The target is an SCP2 domain-containing protein from Alphaproteobacteria: MRHHLDSAEENLLIWDIRRNLRIENFPMNEAVLQIHITDAPKKTSNWWFVFNGKERPDVGYLDPSLDVDLYIETNLSSLTKVWLGEGSHTSEAEANSFQLEGSQKLIETFESWFGSSKFASIPKLAIAS

The starting design is a 63-residue minibinder: MSRFLKYFIYNYGLSDEYKVKKLSEDVYLIEDKEEDFSIYIDLKNRKIIYKDGDNVIVVTAPR

Predicted structure:
């Protein structure tokens, strides 16, 4: 799938997530994940990942009209921190900036299939400043 | 360069799965060593091209 959008950091981040999810750890054959980024522009504030077996999910910003198995409400800063391994989804959830709703199976295994990116094992102190 | 973009370049540069090349003072290229994946970053023109196989995303860098 190819597309060209106006500038938005969430676009880059979402597509990086799509590429780097640990699909081998995804606990279901099919599922729909919705990520709502509360401080993104309206056109790009909601993203749907449609998982179909063992391949990287399809991702888009147009509502596919499918039942959502896991809904994530977050902001760009918190999504970035979780993805780059600077914070856990549980620590950001305590700050009410990364909330998961839906399938208990997806929530319980979240760190194994979503986790942090491949960069999570890399020291973060030089970036935090 | 924005803090977000610095994050991106720095983190990809720490992974031995990727090569990060500085092509000029304002241009970076990140390439996967094995897969058809690259990120081209042109700070002068504020253009980022994220390419994952047939999926090509063009983003104007913030600021």
């Amino acid at each position: 799938m190819r597309h060209h959008l106006d500038s938005a950091e969430e676009n880059l981040l979402i597509w990086d997530i799509r590429r780097n999810l640990r699909i081998e750890n995804f606990p279901m054959n099919e599922a729909v994940l919705q990520i709502h980024i509360t401080d993104a522009p309206k056109k790009t504030s909601n993203w749907w990942f449609v998982f179909n077996g063992k391949e990287r999910p399809d991702v888009g910003y147009l509502d596919p009209s499918l039942d959502v198995d896991l809904y994530i409400e977050t902001n760009l800063s918190s999504l970035t921190k979780v993805w780059l391994g600077e914070g856990s989804h549980t620590s950001e959830a305590e700050a009410n900036s990364f909330q998961l709703e839906g399938s208990q199976k997806l929530i319980e295994t979240f760190e194994s299939w979503f986790g942090s990116s491949k960069f999570a094992s890399i020291p973060k102190l030089a970036i935090a400043s | 360069m924005s803090r977000f973009l610095k994050y991106f370049i720095y983190n990809y540069g720490l992974s031995d799965e990727y090569k990060v090349k500085k092509l000029s003072e304002d241009v970076y290229l990140i390439e996967d060593k094995e897969e058809d994946f690259s990120i081209y970053i042109d700070l002068k023109n504020r253009k980022i091209i994220y390419k994952d196989g047939d999926n090509v995303i063009v983003v104007t860098a913030p600021r």

The site centers on a target helix that presents nonpolar Leu12 and Trp15 beside charged Asp16, Arg18 and Arg19. Around it lie the target's N-terminal loop, Thr80, Leu84, Glu86 and a loop carrying Phe119. The binder meets this surface with its first helix and several strands. Every structure here is a model, and every effect on binding is computed rather than measured.

Round 1. Ala61, in the binder's C-terminal loop, has no consistent contact with the target. What does A61L do?

Prediction: The change is computed to be unfavorable, and the binder no longer has a reliable placement on the target. The contacts do not explain why. The starting design remains the running best.

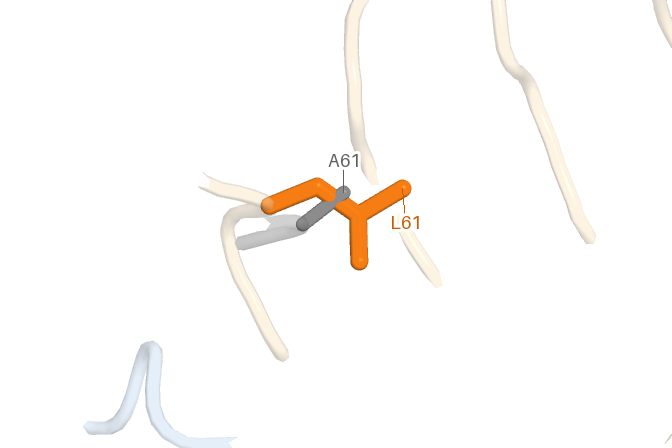
Close-up of A61L, with no target residue near enough to draw; in all close-ups the old side chain is gray, the new one orange and target residues blue. The close-ups each come from a single predicted structure, whose polar contacts are dashed; some don't hold up in repeat predictions, and the text doesn't count them.

Round 2. Tyr50, on the binder's fourth strand, lies against target Leu12, Trp15 and Asp16 and hydrogen-bonds to the Trp15 backbone. How does Y50D fare?

Prediction: It is predicted to destabilize the complex, leaving the binding arrangement uncertain. Aspartate probably fails to cover the nonpolar surface, and it would bring negative charge near target Asp16.

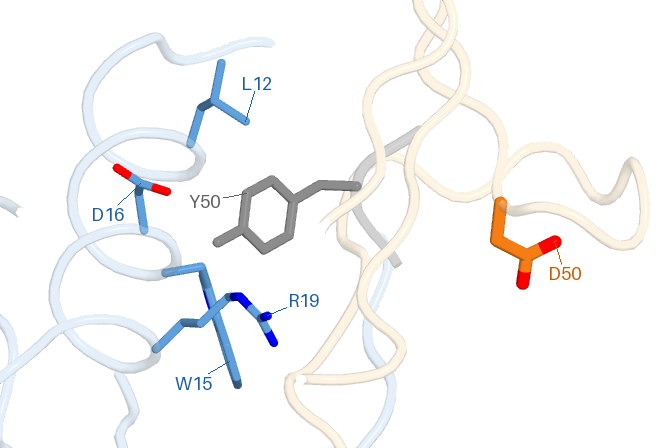
Y50D, overlaid on the earlier pose, with target Leu12, Trp15, Asp16 and Arg19.

Round 3. Thr60, on the binder's fifth strand, only grazes target Ser7. What follows from T60I?

Prediction: The swap is computed to be unfavorable, and no dependable pose emerges. Isoleucine removes a hydroxyl and adds bulk, but so faint an original contact does little to explain the result.

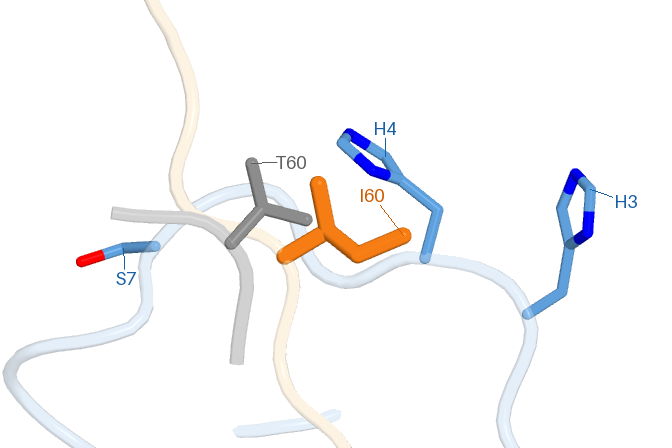
T60I beside target His3, His4 and Ser7.

Round 4. Binder Tyr10, in the helix, brushes target Pro123. Binder Tyr18, on the first strand, lightly meets target Arg19, Asn20, Lys118 and Phe119. What happens with Y10W and Y18Q together?

Prediction: The pair is predicted to destabilize the complex, and the binder's position becomes unclear. One ring grows while another disappears, and neither change can be singled out as the cause.

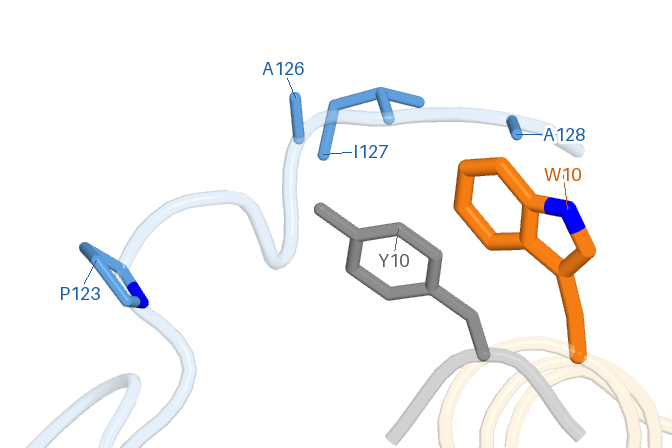
Y10W with target Pro123, Ala126, Ile127 and Ala128.

Round 5. Phe8, in the binder's helix, rests against target Leu12 and Asp16, while Pro62, near the binder's end, touches target Glu9. What is the effect of F8N with P62H?

Prediction: The combination is computed to be unfavorable, with no trustworthy docking. Losing nonpolar cover over target Leu12 could matter, as could losing proline's rigidity, but the two are not separated here.

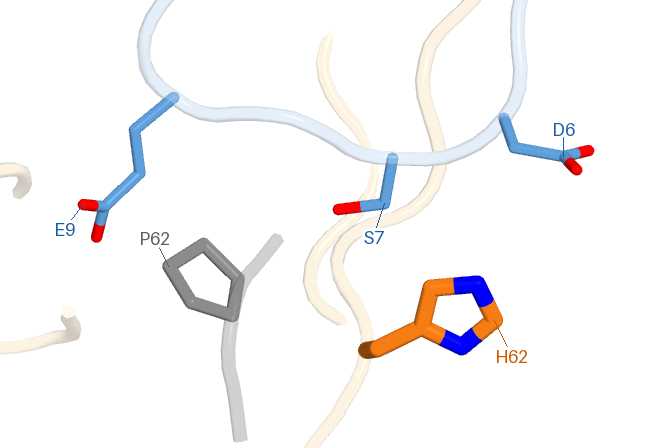
P62H, overlaid on the earlier pose, with target Asp6, Ser7 and Glu9.

Round 6. Tyr7, in the binder's helix, contacts target Leu84 and Glu86 and hydrogen-bonds to the latter. How does the complex respond to Y7R?

Prediction: The change is predicted to stabilize the complex and enters the running best. Arg7 keeps both contacts, forms a salt bridge with target Glu86 and hydrogen-bonds to the target's Leu84 backbone. Binder Phe4 also reaches Leu84, while binder Val59 loses target Ser7. Arginine likely suits this spot because its long stem can lie along the leucine while its positive tip meets the glutamate.

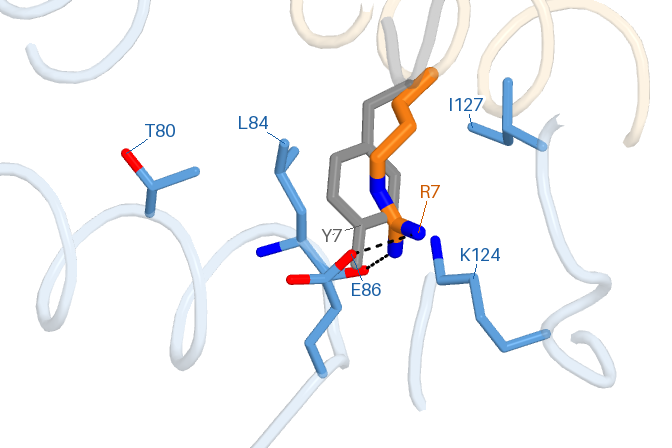
Y7R with target Thr80, Leu84, Glu86, Lys124 and Ile127.

Round 7. Asp32, on the binder's second strand, forms a salt bridge with target Arg19. Ile57, on its fifth strand, touches target His3 and Trp15. What comes of D32H plus I57L?

Prediction: Together they are computed to be favorable, and both are carried forward. His32 gives up the salt bridge and only skims target Arg19, while Leu57 keeps Trp15 and trades His3 for Asn11. Binder Val59 regains target Ser7 but loses Ala8 and Asn11, and binder Asp52 sits less snugly against Arg19. Leucine may fit better, or the binder's other acidic residues may make Asp32 dispensable; neither change is tested alone.

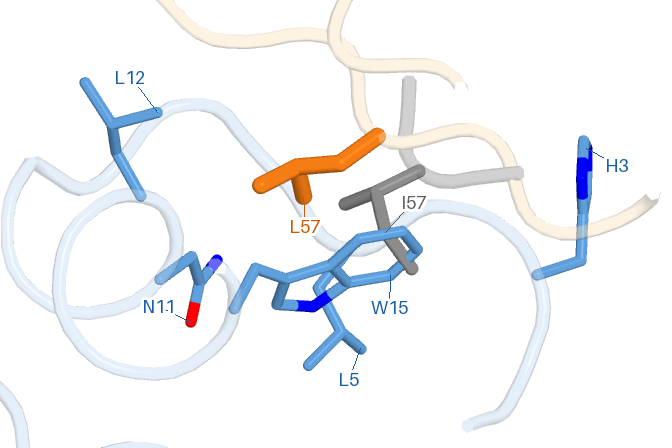
I57L among target His3, Leu5, Asn11, Leu12 and Trp15.

Round 8. In the running best, Ile48 on the binder's fourth strand makes only light contact with target Leu12. What does I48K bring?

Prediction: It is predicted to destabilize the complex severely, and the binder finds no convincing position. So light a contact hardly accounts for this. Lysine may bury a charge in nonpolar surroundings or disturb the binder's own core.

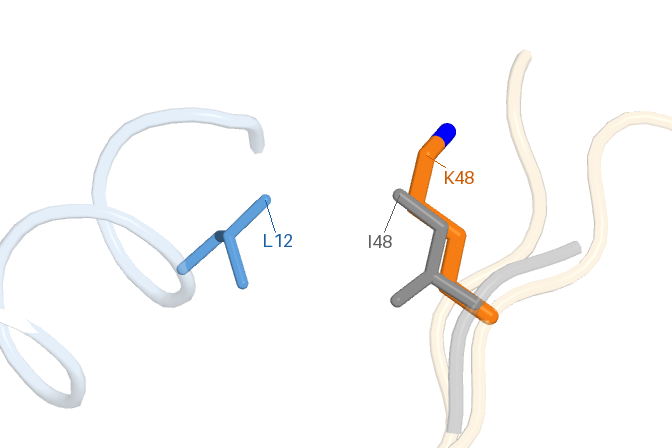
I48K, overlaid on the earlier pose, beside target Leu12.

Round 9. Phe4, early in the binder's helix, nestles against target Leu12, Thr80 and Leu84. How does F4H compare?

Prediction: Histidine is computed to be highly unfavorable, and the pose becomes unreliable. Its smaller, more polar ring is probably a poor match for a patch built largely from leucines.

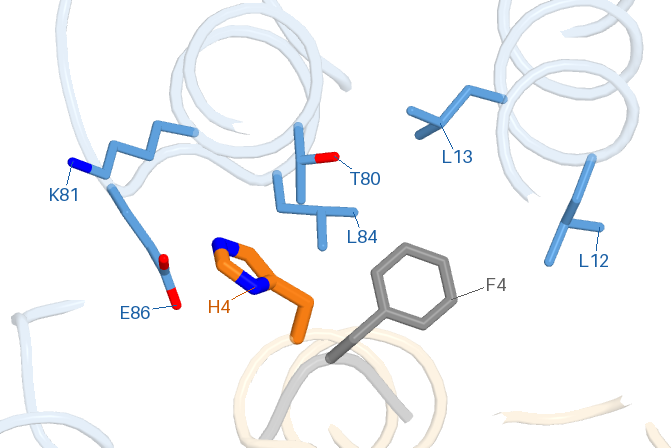
F4H, overlaid on the earlier pose, with target Leu12, Leu13, Thr80, Lys81, Leu84 and Glu86.

Round 10. Binder Leu57 sits against target Asn11 and Trp15. What happens with L57F?

Prediction: A large destabilization of the complex is predicted, with no well-defined placement. Since both isoleucine and leucine are accommodated here, the likely problem is the size and flat shape of the ring.

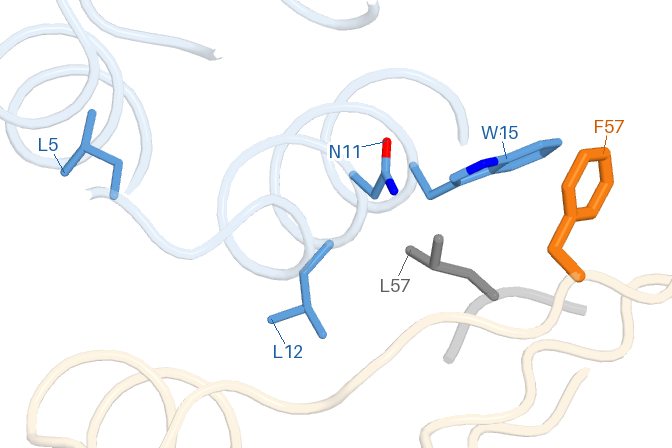
L57F with target Leu5, Asn11, Leu12 and Trp15.

Round 11. Phe37, on the binder's third strand, leans on target Arg19. What is the result of F37R?

Prediction: The change is computed to be strongly unfavorable, leaving the docking in doubt. An aromatic face is a good partner for arginine, whereas a second arginine would probably be repelled by target Arg19 and nearby Arg56.

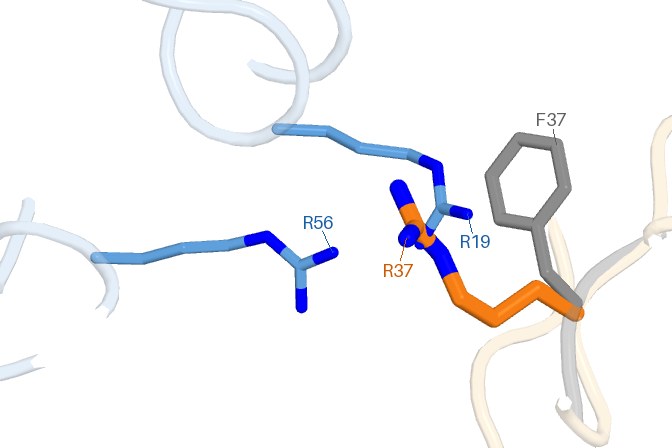
F37R, overlaid on the earlier pose, with target Arg19 and Arg56.

Round 12. Binder Phe4 still contacts target Leu12, Thr80 and Leu84. How does F4Y turn out?

Prediction: Tyrosine is predicted to destabilize the complex greatly, and no credible pose remains. It adds only a hydroxyl, so together with F4H this suggests that the patch tolerates polar ring atoms poorly.

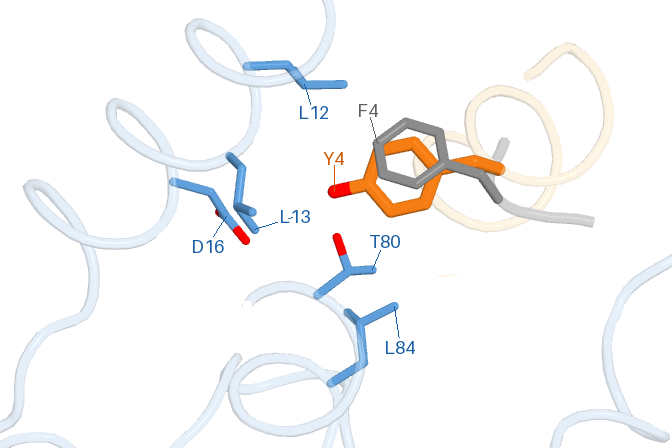
F4Y with target Leu12, Leu13, Asp16, Thr80 and Leu84.

Round 13. Binder Thr60 now shares a backbone-to-backbone hydrogen bond with target Ser7. What does T60V do?

Prediction: This change is computed to be unfavorable. Val60 loses that bond and only brushes target His4 and Leu5. Binder Ser2 gains a hydrogen bond to target Glu9, but binder Leu14 and Pro62 lose target Ile122 and Glu9, respectively. Valine and isoleucine both lack threonine's hydroxyl, so that polar group may help position the strand, although the lost bond itself uses backbone atoms.

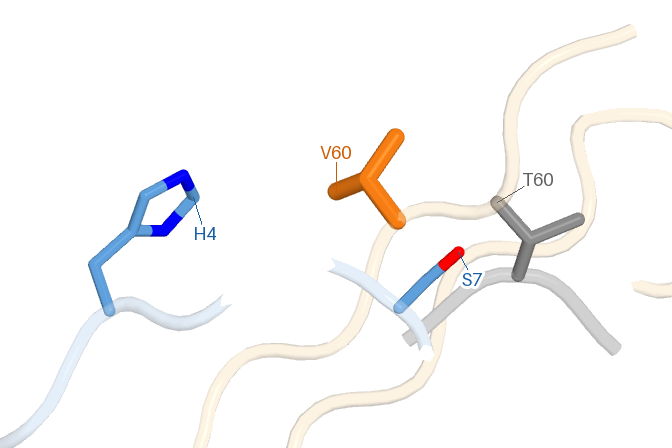
T60V beside target His4 and Ser7.

Round 14. In the running best, binder Phe8 touches target Asp16. What is the effect of F8M?

Prediction: Methionine is predicted to stabilize the complex and joins the running best. Met8 contacts target Leu12 instead. Binder Tyr50 exchanges its contact and hydrogen bond with target Asp16 for a hydrogen bond to the Trp15 backbone, and binder Val59 loses target Ser7. A flexible nonpolar chain may settle against the leucine more easily than a rigid ring, while keeping the greasy character that asparagine lacks in round 5.

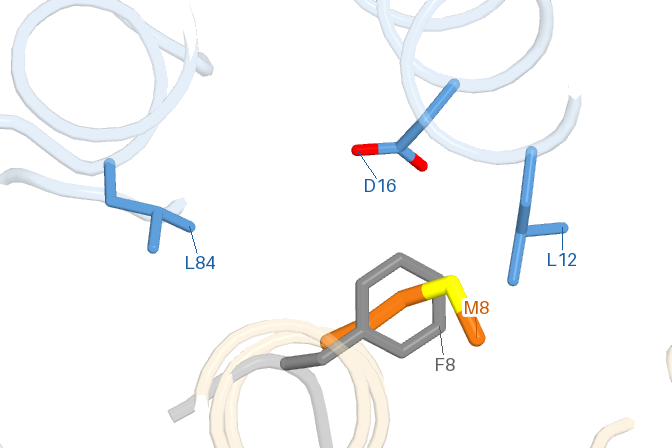
F8M with target Leu12, Asp16 and Leu84.

Round 15. Lys6, in the binder's helix, makes no lasting contact with the target. What follows from K6R?

Prediction: The change is computed to be essentially neutral, so Lys6 stays. Arg6 likewise finds no regular partner, as might be expected when one positive side chain replaces another away from the interface.

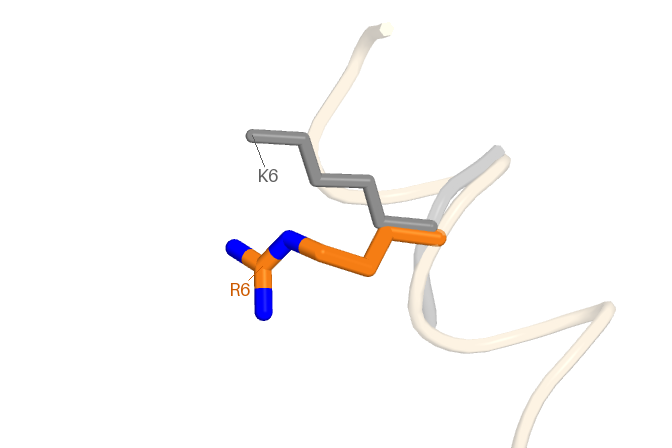
K6R, with no target residue near enough to draw.

Round 16. Asn55, on the binder's fifth strand, lies against target Trp15. How does N55G fare?

Prediction: Glycine is predicted to destabilize the complex, and the running best stands. Gly55 retains only a faint contact with target Trp15. Removing the side chain probably uncovers part of the tryptophan and may loosen the strand.

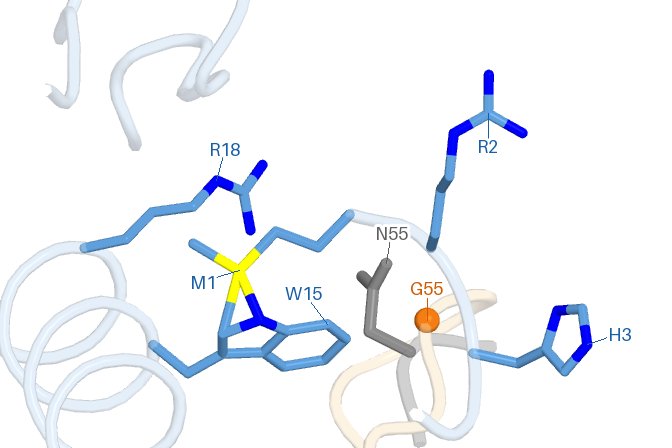
N55G with target Met1, Arg2, His3, Trp15 and Arg18.

The best design overall carries Y7R, F8M, D32H and I57L. Its modelled interface is confident, and it is predicted to form a far more stable complex than the starting design.

Its sequence is: MSRFLKRMIYNYGLSDEYKVKKLSEDVYLIEHKEEDFSIYIDLKNRKIIYKDGDNVLVVTAPR

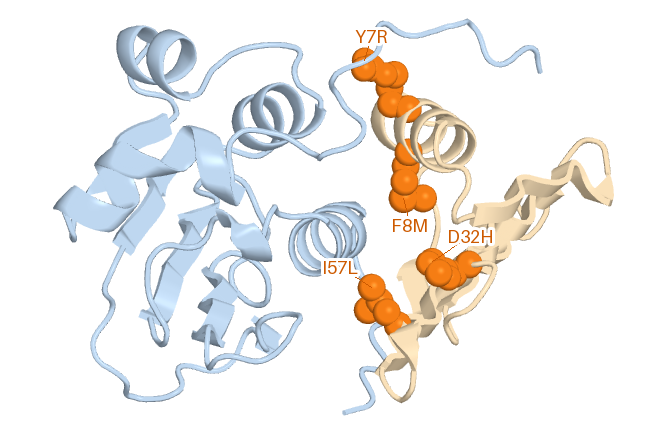
The whole final complex, with the target pale blue, the binder pale orange and side chains that differ from the start as orange spheres.

The predictions favor nonpolar cover over target Leu12, Leu84 and Trp15. On the binder, that means phenylalanine at position 4, methionine at 8 and tyrosine at 50, whose hydrogen bond to the Trp15 backbone adds a polar anchor. Leucine at 57, introduced only alongside His32, and asparagine at 55 also shelter the tryptophan.

Around this center, the models favor complementary charge. Binder Arg7 pairs with target Glu86, while target Arg19 is met by binder Phe37, Glu35 and Asp52. Those two acids also reach target Arg56 and Arg18, respectively, and binder Asn11, Tyr12, Ser15 and Tyr18 surround target Phe119, although none of these binder positions is varied alone.

The predictions argue against polar rings at binder position 4, positive charge at 37 or 48, aspartate at 50, glycine at 55, a bulky ring at 57, nonpolar replacements for Thr60 and leucine at 61.